# Mutations at the interface of a nanobody with ApaG

The target is the bacterial protein ApaG.

Target sequence: MSDITTAGIRIGATAYYLQEESDPDQPRHVFGYTIVIVNNGDEPAQLISRHWVIVDGNGAREEVQGPGVVGQTPRLKPGEAFKYQSFCPLRTTWGTMEGTYQMRRDDGSIFDVKIDRFYLRREQRVD

Starting nanobody, numbered sequentially along the chain: EVQLVESGGGLVQPGGSLTLSCAASGFTISGYMMAWYRQAPGKKRELVAGILYKGYAYYMDSVKGRFTISRDNAKNSVYLQMNSLRAEDTAVYYCAAATPRRPMDPDYWGQGTLVTVSS

Predicted structure:
């Protein structure tokens, strides 16, 4: 779980393991994650693009960039929130995600909003 | 030469049902996350439903309980069962595949099939 605010935009991230979608023998470990974006500032902001840095338990690094999130470029007025779910398959039982969203104000100015590092972990069964 | 070919679109009355099919060729869908998107006139393309490797499905709020995504890896095909259709469901529907590198950012798109919900 992570939670950080940049320029009034709050980004919360929560992750969980999807055992039924995973196949440890391949290996494939599928994690789901939920992002909550809240505009606690006093101006509208539109999400334009995302940049993810993904590191698995072996230190293998991958970067993902693209327009929007889940096919959308939400515009958040002050007090509004946007929530979405996405997925991250790893070859390892754990890893990390972090990154930025590129946001735009109505006057056309651009700024980055941080997505603080959060962990993807398969829950270890106690005995 | 990857191809995704949608079929099953058409004209249907409100409250009616349609089944969309997506046949893949040039790759095996078993290693991909599959999805249906739609684009209504004048609107952005939006995710309707997605399905992970083994059948975990997720939906946009407005279609939950009415639409069901499914996959048949042996037939290399994905389906969208649409029930209780409404005028707002009118759109071109696209099948999409996401590689493991970009699980929610599809690399492959079909050409689309038109669904019109109208009296």
């Amino acid at each position: 779980m992570s939670d950080i605010t940049t320029a009034g935009i709050r980004i919360g991230a929560t992750a969980y393991y999807l055992q039924e979608e995973s196949d440890p023998d391949q290996p494939r470990h599928v994690f789901g994650y939920t992002i909550v974006i809240v505009n606690n500032g006093d101006e509208p902001a539109q999400l334009i693009s995302r940049h993810w840095v993904i590191v698995d338990g072996n230190g293998a690094r991958e970067e993902v960039q693209g327009p929007g999130v889940v096919g959308q470029t939400p515009r958040l007025k002050p007090g509004e929130a946007f929530k979405y779910q996405s997925f991250c398959p790893l070859r390892t039982t754990w890893g990390t995600m972090e990154g930025t969203y590129q946001m735009r104000r109505d006057d056309g100015s651009i700024f980055d909003v941080k997505i603080d590092r959060f962990y993807l972990r398969r829950e270890q069964r106690v005995d | 030469e990857v191809q995704l070919v949608e079929s099953g679109g058409g004209l249907v009355q409100p409250g009616g049902s349609l089944t969309l099919s997506c046949a893949a060729s040039g790759f095996t869908i078993s290693g991909y996350m599959m999805a249906w998107y739609r684009q209504a006139p004048g609107k952005k393309r939006e995710l309707v439903a997605g399905i992970l490797y083994k059948g975990y499905a997720y939906y946009m709020d407005s279609v939950k309980g009415r639409f069901t995504i499914s996959r048949d890896n042996a037939k290399n095909s994905v389906y969208l069962q649409m029930n209780s259709l409404r005028a707002e469901d009118t759109a071109v529907y696209y099948c999409a595949a996401a590689t493991p590198r970009r699980p929610m950012d599809p690399d492959y798109w079909g050409q689309g099939t038109l669904v019109t919900v109208s009296s």

All structures and changes in binding described here are computational predictions, not laboratory measurements.

## Arg102Leu

In the starting design, which serves as the first reference, CDR3 residue Arg102 rests against target Val64, hydrogen-bonds to the backbone of target Gln65 and lies near the like-charged target Arg50. Against this baseline, Arg102Leu leaves predicted affinity about level.

Leucine keeps only the Val64 contact, so relief of charge repulsion may offset the lost hydrogen bond. The mutation is not carried forward.

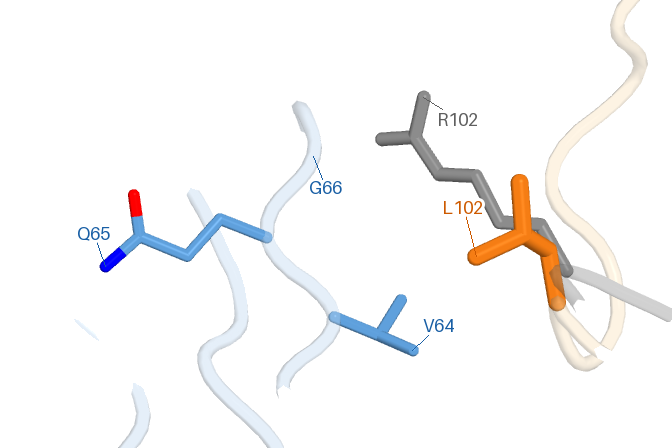
Arg102Leu beside target Val64, Gln65 and Gly66, with the old side chain in gray, the new one in orange and target residues in blue. These views use one predicted model apiece and draw its polar contacts as dashes; only those that persist from model to model count as bonds in the text.

## Leu52Asn

Leu52, in CDR2, lies against target Glu21 and Phe87. If Leu52Asn is applied to the binder, binding is predicted to fall sharply.

The variant cannot be placed reliably on the target. Asparagine is close to leucine in size, so its polar amide is probably a poor partner for the Phe87 ring.

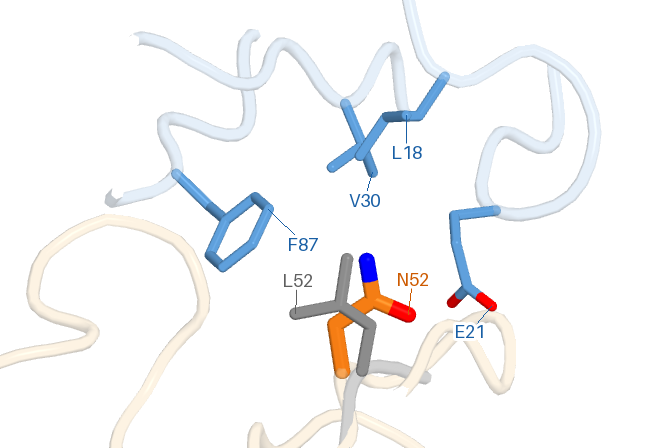
Leu52Asn, overlaid on the reference pose, with target Leu18, Glu21, Val30 and Phe87.

## Arg102Lys/Met104Ala

In CDR3, Arg102 contacts target Val64 and Gln65, while Met104 touches target Val70, Ser86 and Phe87. Carrying Arg102Lys/Met104Ala, the binder forms a modelled interaction that roughly matches that of the reference.

Lysine only grazes target Arg50 and Val64, and alanine retains just Val70. The lost contacts seem to contribute little, although the mutations could mask each other. Neither is kept.

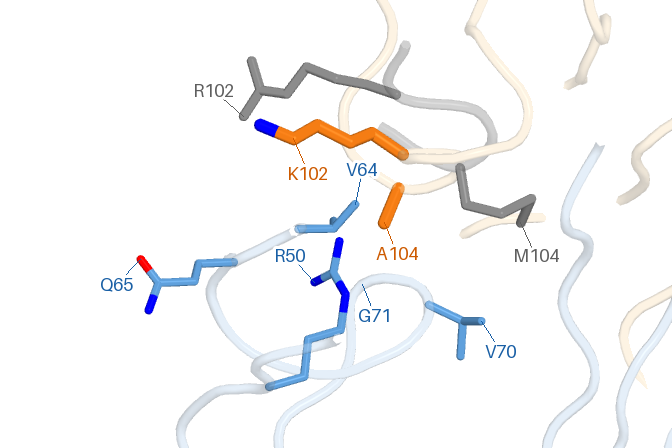
Arg102Lys/Met104Ala with target Arg50, Val64, Gln65 and Val70, the reference binder overlaid on the new pose.

## Met33Leu/Pro100Leu

Met33 in CDR1 contacts target Phe87 and Pro89, while Pro100 in CDR3 scarcely reaches that same target proline. Predicted affinity for Met33Leu/Pro100Leu is improved, and this variant becomes the reference.

Binder Leu33 makes no consistent contact, but Leu100 settles against target Val30, Phe87 and Pro89. Fuller coverage of this hydrophobic patch is a plausible cause, though neither mutation can be credited alone.

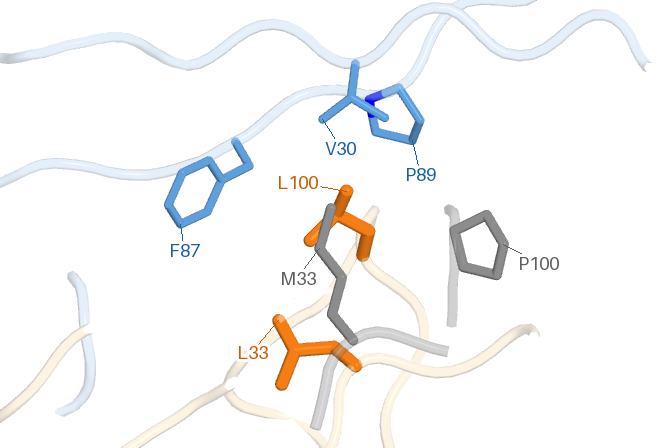
Met33Leu/Pro100Leu with target Val30, Phe87 and Pro89.

## Arg102Gly

In the new reference, binder Arg102 still meets target Val64 and the Gln65 backbone. The binder bearing Arg102Gly is predicted to hold the target less well than the reference.

Glycine only brushes target Ser86 and Phe87, and the pose shifts. Binder Asp105 gains a salt bridge to target Arg50, and binder Lys44 a hydrogen bond to target Thr73. However, binder Leu100 leaves target Val30 and Phe87, and binder Tyr56 loses a hydrogen bond to target Gln85. Since leucine is tolerated here in the starting design, glycine may make the loop too flexible.

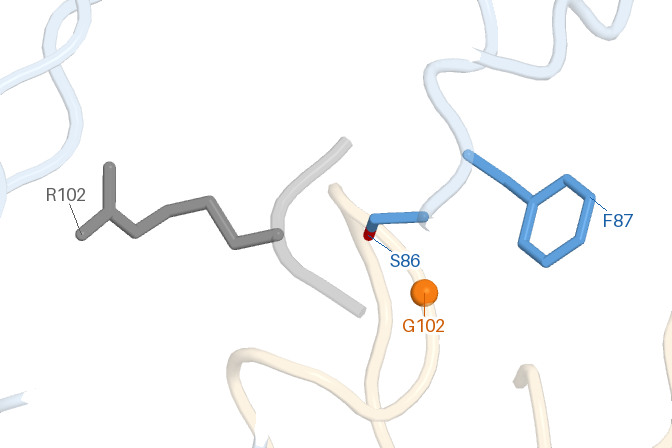
Arg102Gly with target Ser86 and Phe87, the reference binder overlaid on the new pose.

## Leu100Arg/Met104Ser

In CDR3, Leu100 covers target Val30, Phe87 and Pro89, and Met104 touches target Val70. With the reference as the baseline, Leu100Arg/Met104Ser lowers predicted affinity.

The serine hydrogen-bonds to target Arg50, but the arginine finds no stable partner. Uncovering the hydrophobic patch is the likely cost, although the two effects are not separated.

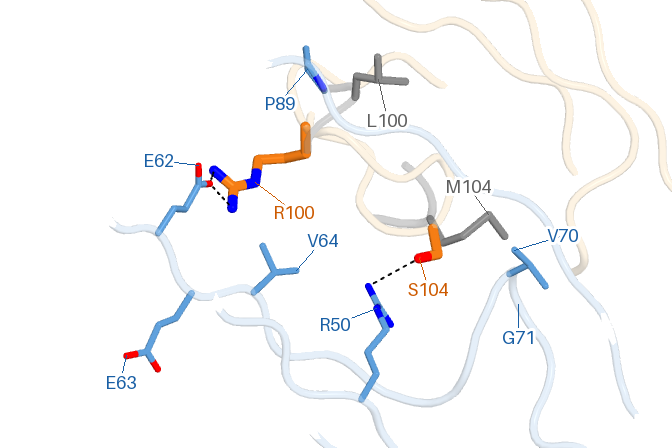
Leu100Arg/Met104Ser with target Arg50, Glu62, Val70 and Pro89.

## Lys54Asn/Arg102Leu

Lys54 in CDR2 lies against target Glu21 and hydrogen-bonds to it through the main chain. It also bonds to the backbone of target Ser22, near the like-charged target Arg28. Binder Arg102 contacts target Val64 and Gln65. If Lys54Asn/Arg102Leu is applied, binding is expected to drop steeply.

No dependable pose emerges. Arg102Leu alone is neutral in the starting design, so suspicion falls on Lys54Asn, which may disturb the grip of CDR2 on Glu21. The different backgrounds make this tentative.

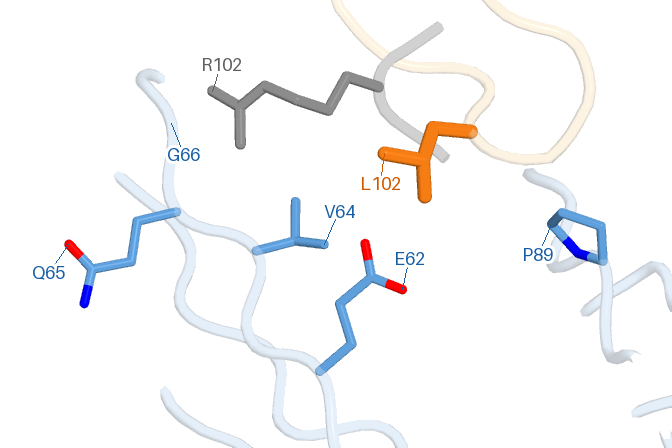
The Arg102Leu mutation of this variant, overlaid on the reference pose, with target Glu62, Val64 and Gln65.

## Tyr56Pro

Tyr56 in CDR2 contacts target Leu18, Glu21 and Phe87, and hydrogen-bonds to target Gln85 and, through its backbone, to Glu21. Carrying Tyr56Pro, the binder forms a predicted interaction far weaker than that of the reference.

The position of the binder becomes uncertain. Proline has neither an aromatic ring nor a backbone NH, so it probably removes packing and hydrogen bonding together, and it may also distort the loop.

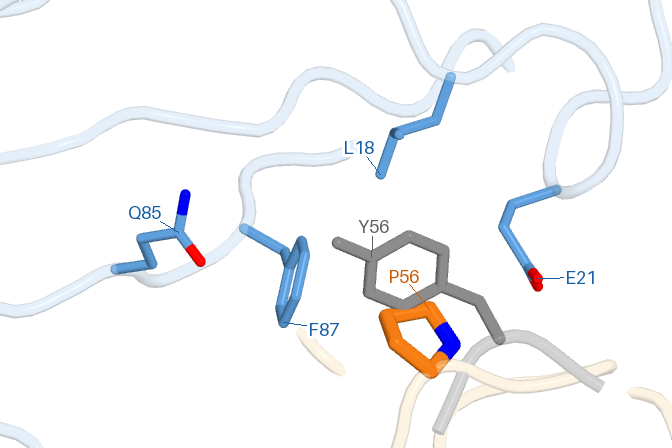
Tyr56Pro with target Leu18, Glu21, Gln85 and Phe87.

## Leu100Arg/Arg102Leu

Binder Leu100 sits on the target's hydrophobic patch, and binder Arg102 beside target Val64 and Gln65. Computed affinity for Leu100Arg/Arg102Leu is severely compromised.

The new arginine forms a salt bridge with target Glu62 and a hydrogen bond to the backbone of target Pro89, while the leucine hardly reaches target Ser86. Binder Arg101 and Met104 lose their packing against target Glu62 and Val70, respectively. The added polar contacts apparently cannot replace the lost packing.

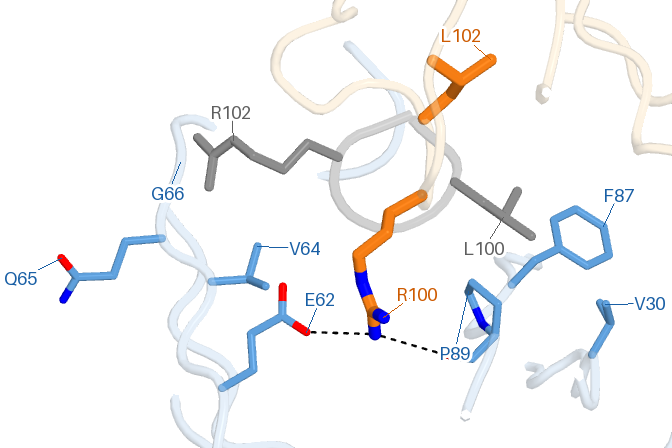
Leu100Arg/Arg102Leu with target Val30, Glu62, Val64, Phe87 and Pro89.

## Arg101Trp

Arg101 in CDR3 lies along target Ile54, Glu62, Val64 and Pro89, with a salt bridge to Glu62 and a hydrogen bond to the Pro89 backbone. The binder bearing Arg101Trp is predicted to stick far less well than the reference.

Tryptophan makes only glancing contact with target Glu62, Phe87 and Pro89. The pose shifts, and binder Leu100 comes off the hydrophobic patch. The bulky indole probably cannot fit without displacing the loop.

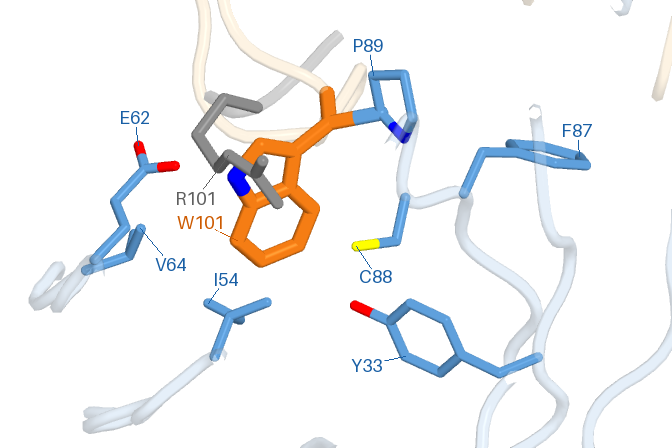
Arg101Trp with target Ile54, Glu62, Val64, Phe87 and Pro89.

## Leu52His

Leu52 in CDR2 still rests on target Glu21 and Phe87. Relative to the reference, Leu52His greatly lowers predicted affinity.

As with asparagine, no convincing complex results. Two polar replacements of different shape suggest that this site needs a compact, nonpolar side chain.

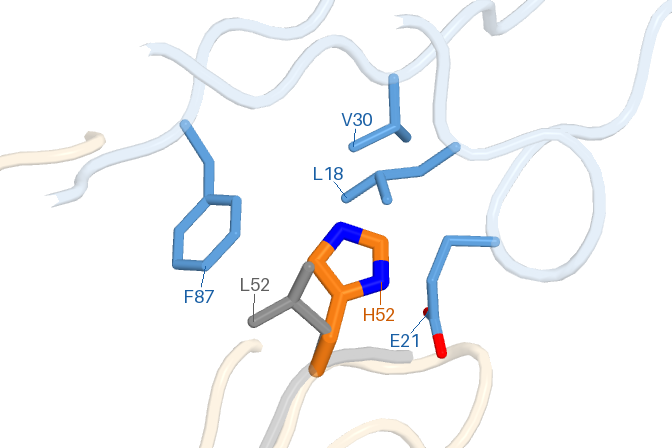
Leu52His, overlaid on the reference pose, with target Leu18, Glu21, Val30 and Phe87.

## Leu52Asn/Arg102Ser

Binder Leu52 touches target Glu21 and Phe87, and binder Arg102 touches target Val64 and Gln65. If Leu52Asn/Arg102Ser is applied, modelled binding goes down by a wide margin.

The pose is again unresolved. Leu52Asn alone has a similar effect in the starting design and could account for this result, leaving the role of the serine unknown.

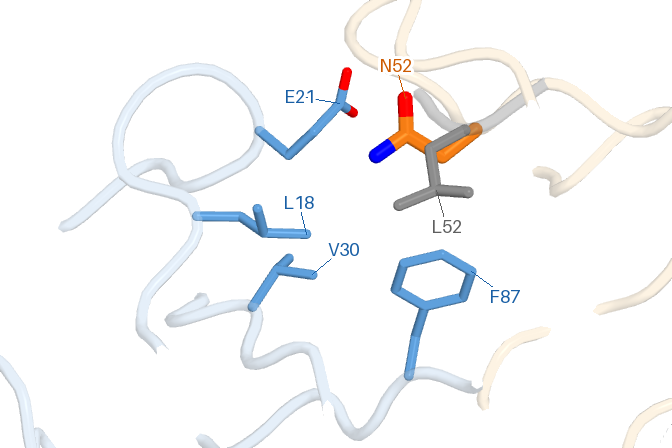
The Leu52Asn mutation of this variant, overlaid on the reference pose, with target Leu18, Glu21, Val30 and Phe87.

## Arg101Phe

Binder Arg101 pairs with target Glu62 and contacts target Ile54, Val64 and Pro89. Carrying Arg101Phe, the binder forms an interaction predicted to be about as strong as that of the reference.

Phenylalanine keeps only the Pro89 contact. Binder Met104 gains packing against target Arg50, Val69 and Tyr84, while binder Tyr53 leaves target Val30. The salt bridge thus appears dispensable, and a ring smaller than tryptophan's seems to fit. The reference retains arginine.

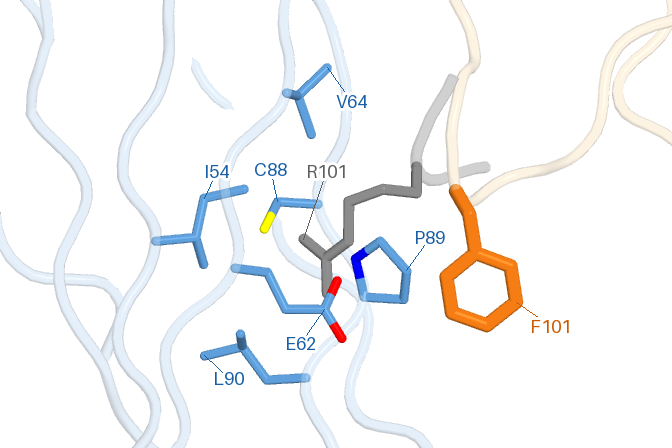
Arg101Phe with target Ile54, Glu62, Val64 and Pro89.

## Met104Asp

Met104 in CDR3 touches only target Val70 in the reference. Predicted affinity for Met104Asp is improved, and the mutation joins Met33Leu/Pro100Leu in a new reference.

Aspartate nestles against target Arg50, Val69 and Val70, forming a salt bridge with Arg50 and a hydrogen bond to target Ser86. Binder Asp105 also pairs with Arg50, and binder Leu33 reaches target Phe87, although binder Tyr53 and Arg101 lose some packing. A short carboxylate probably complements this positively charged site better than a neutral chain does.

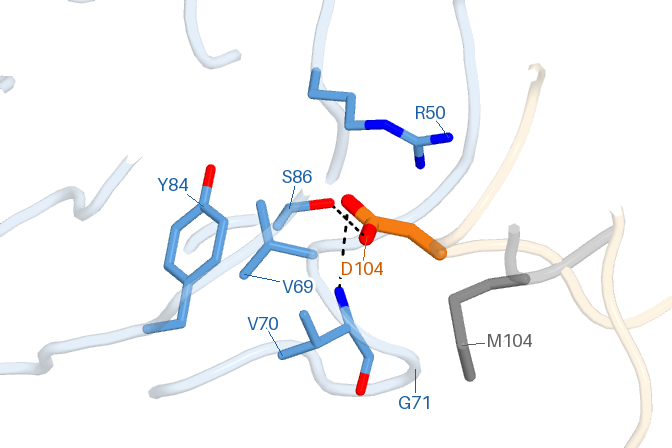
Met104Asp with target Arg50, Val69, Val70 and Ser86.

## Asp104Leu

Binder Asp104 now engages target Arg50, Val69, Val70 and Ser86. The binder bearing Asp104Leu is expected to adhere less well than the reference.

Leucine still touches Arg50 and Val70 but makes neither the salt bridge nor the hydrogen bond, and binder Leu33 loses target Phe87. Because leucine and aspartate are similar in shape, the comparison points to polar chemistry as aspartate's advantage.

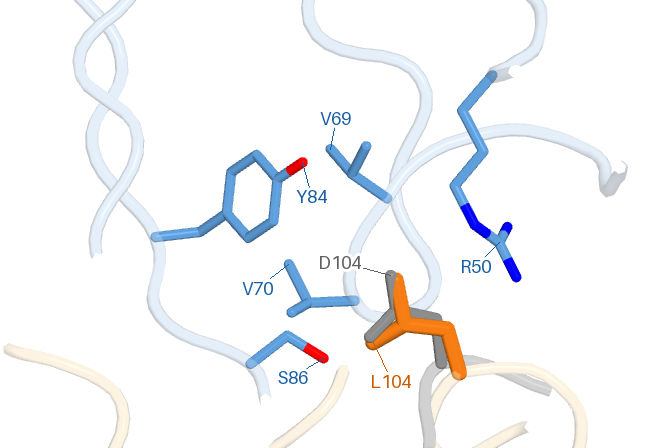
Asp104Leu with target Arg50, Val69, Val70 and Ser86.

## Leu100Ile/Asp104Thr

In CDR3, Leu100 covers target Val30, Phe87 and Pro89, while Asp104 bonds to target Arg50 and Ser86. Against the reference baseline, Leu100Ile/Asp104Thr sharply lowers computed affinity.

Isoleucine keeps the same partners, and binder Arg101 gains contact with target Pro89, but threonine touches only target Val70. Losing the carboxylate is a likely contributor, though a penalty from the β-branched isoleucine cannot be excluded.

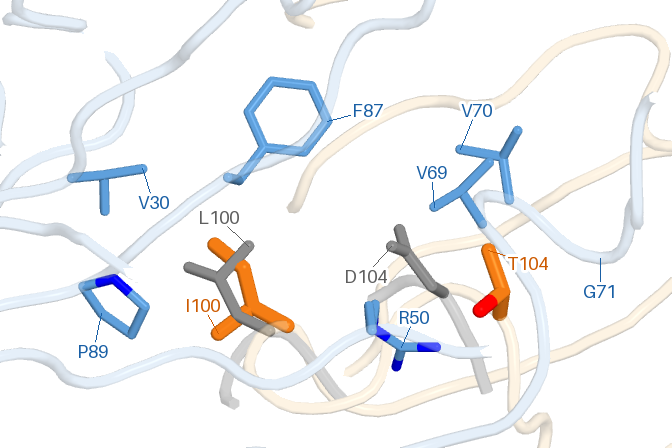
Leu100Ile/Asp104Thr with target Val30, Arg50, Val70, Phe87 and Pro89.

## Tyr53Pro

Tyr53 in CDR2 engages the target only through a backbone hydrogen bond to target Glu21. If Tyr53Pro is applied, binding is predicted to rise, and this variant becomes the reference.

Proline makes only marginal contact with Glu21, and binder Leu100 loses its packing against target Phe87 and Pro89, so the contacts do not explain the gain. Proline may stiffen CDR2 in a favorable conformation.

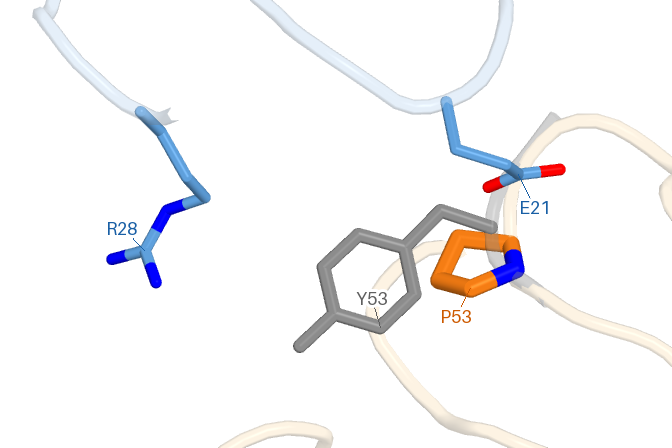
Tyr53Pro with target Glu21 and Arg28.

## Lys54Arg

Lys54 in CDR2 now rests against target Glu20 and Glu21, with a backbone hydrogen bond to the latter. Carrying Lys54Arg, the binder forms a modelled interaction about equal to that of the reference.

Arginine preserves these contacts and adds a hydrogen bond to the backbone of target Ser22 and a salt bridge to target Asp23. It also approaches the like-charged target Arg28, and binder Lys44 loses its bond to target Thr73. Gains and losses may cancel, and lysine is retained.

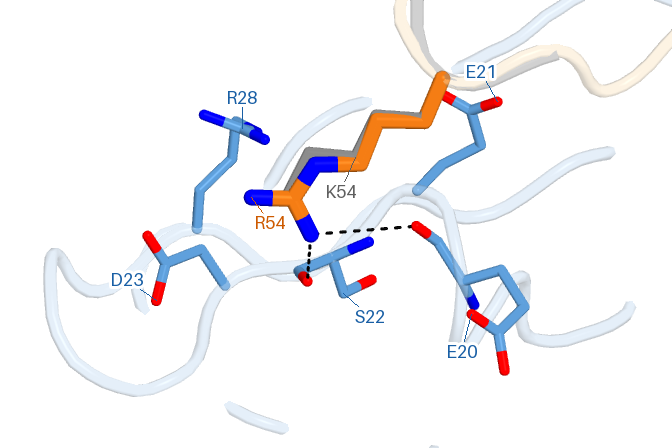
Lys54Arg with target Glu20, Glu21, Ser22, Asp23 and Arg28.

## The resulting design

The best design of the series carries Met33Leu/Tyr53Pro/Pro100Leu/Met104Asp. It is predicted to bind far better than the starting nanobody, and its interface is modelled with confidence.

Final sequence: EVQLVESGGGLVQPGGSLTLSCAASGFTISGYLMAWYRQAPGKKRELVAGILPKGYAYYMDSVKGRFTISRDNAKNSVYLQMNSLRAEDTAVYYCAAATLRRPDDPDYWGQGTLVTVSS

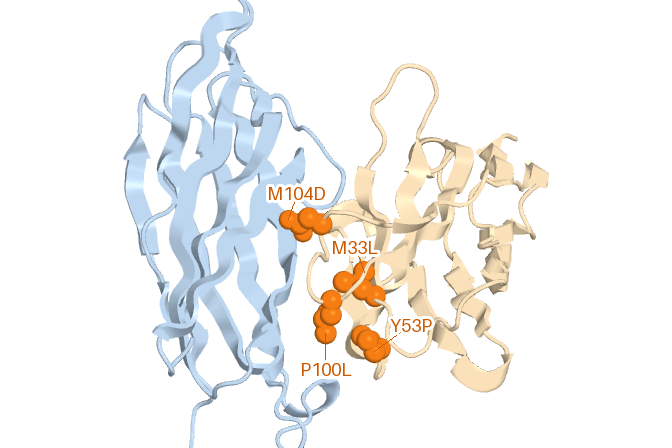
The whole final complex, with ApaG in pale blue, the nanobody in pale orange and the side chains that differ from the start as orange spheres.

## What ApaG wants from a binder

The predictions favor a binder that holds target Glu21 with the backbone of CDR2 residues 54 to 56 and surrounds target Phe87 with nonpolar and aromatic side chains, here Leu33, Leu52, Tyr56, Tyr58 and Pro103. Within CDR2, they favor leucine at 52, proline at 53, a long basic residue at 54 and tyrosine at 56.

In CDR3, they favor aspartate at 104, which joins binder Asp105 in pairing with target Arg50. Leucine at 100 is favored together with leucine at 33, although its contacts do not persist in the final model. Binder position 101 accepts arginine or phenylalanine, and 102 appears to accept arginine, lysine or leucine. Framework residues Tyr37, Lys44 and Leu47 extend the interface along the target loop from Val70 to Thr73.

The predictions disfavor polar residues at binder position 52, proline at 56, tryptophan at 101, glycine at 102 and loss of the carboxylate at 104. Arginine at 100 and asparagine at 54 also look unfavorable, though both appear only alongside other mutations.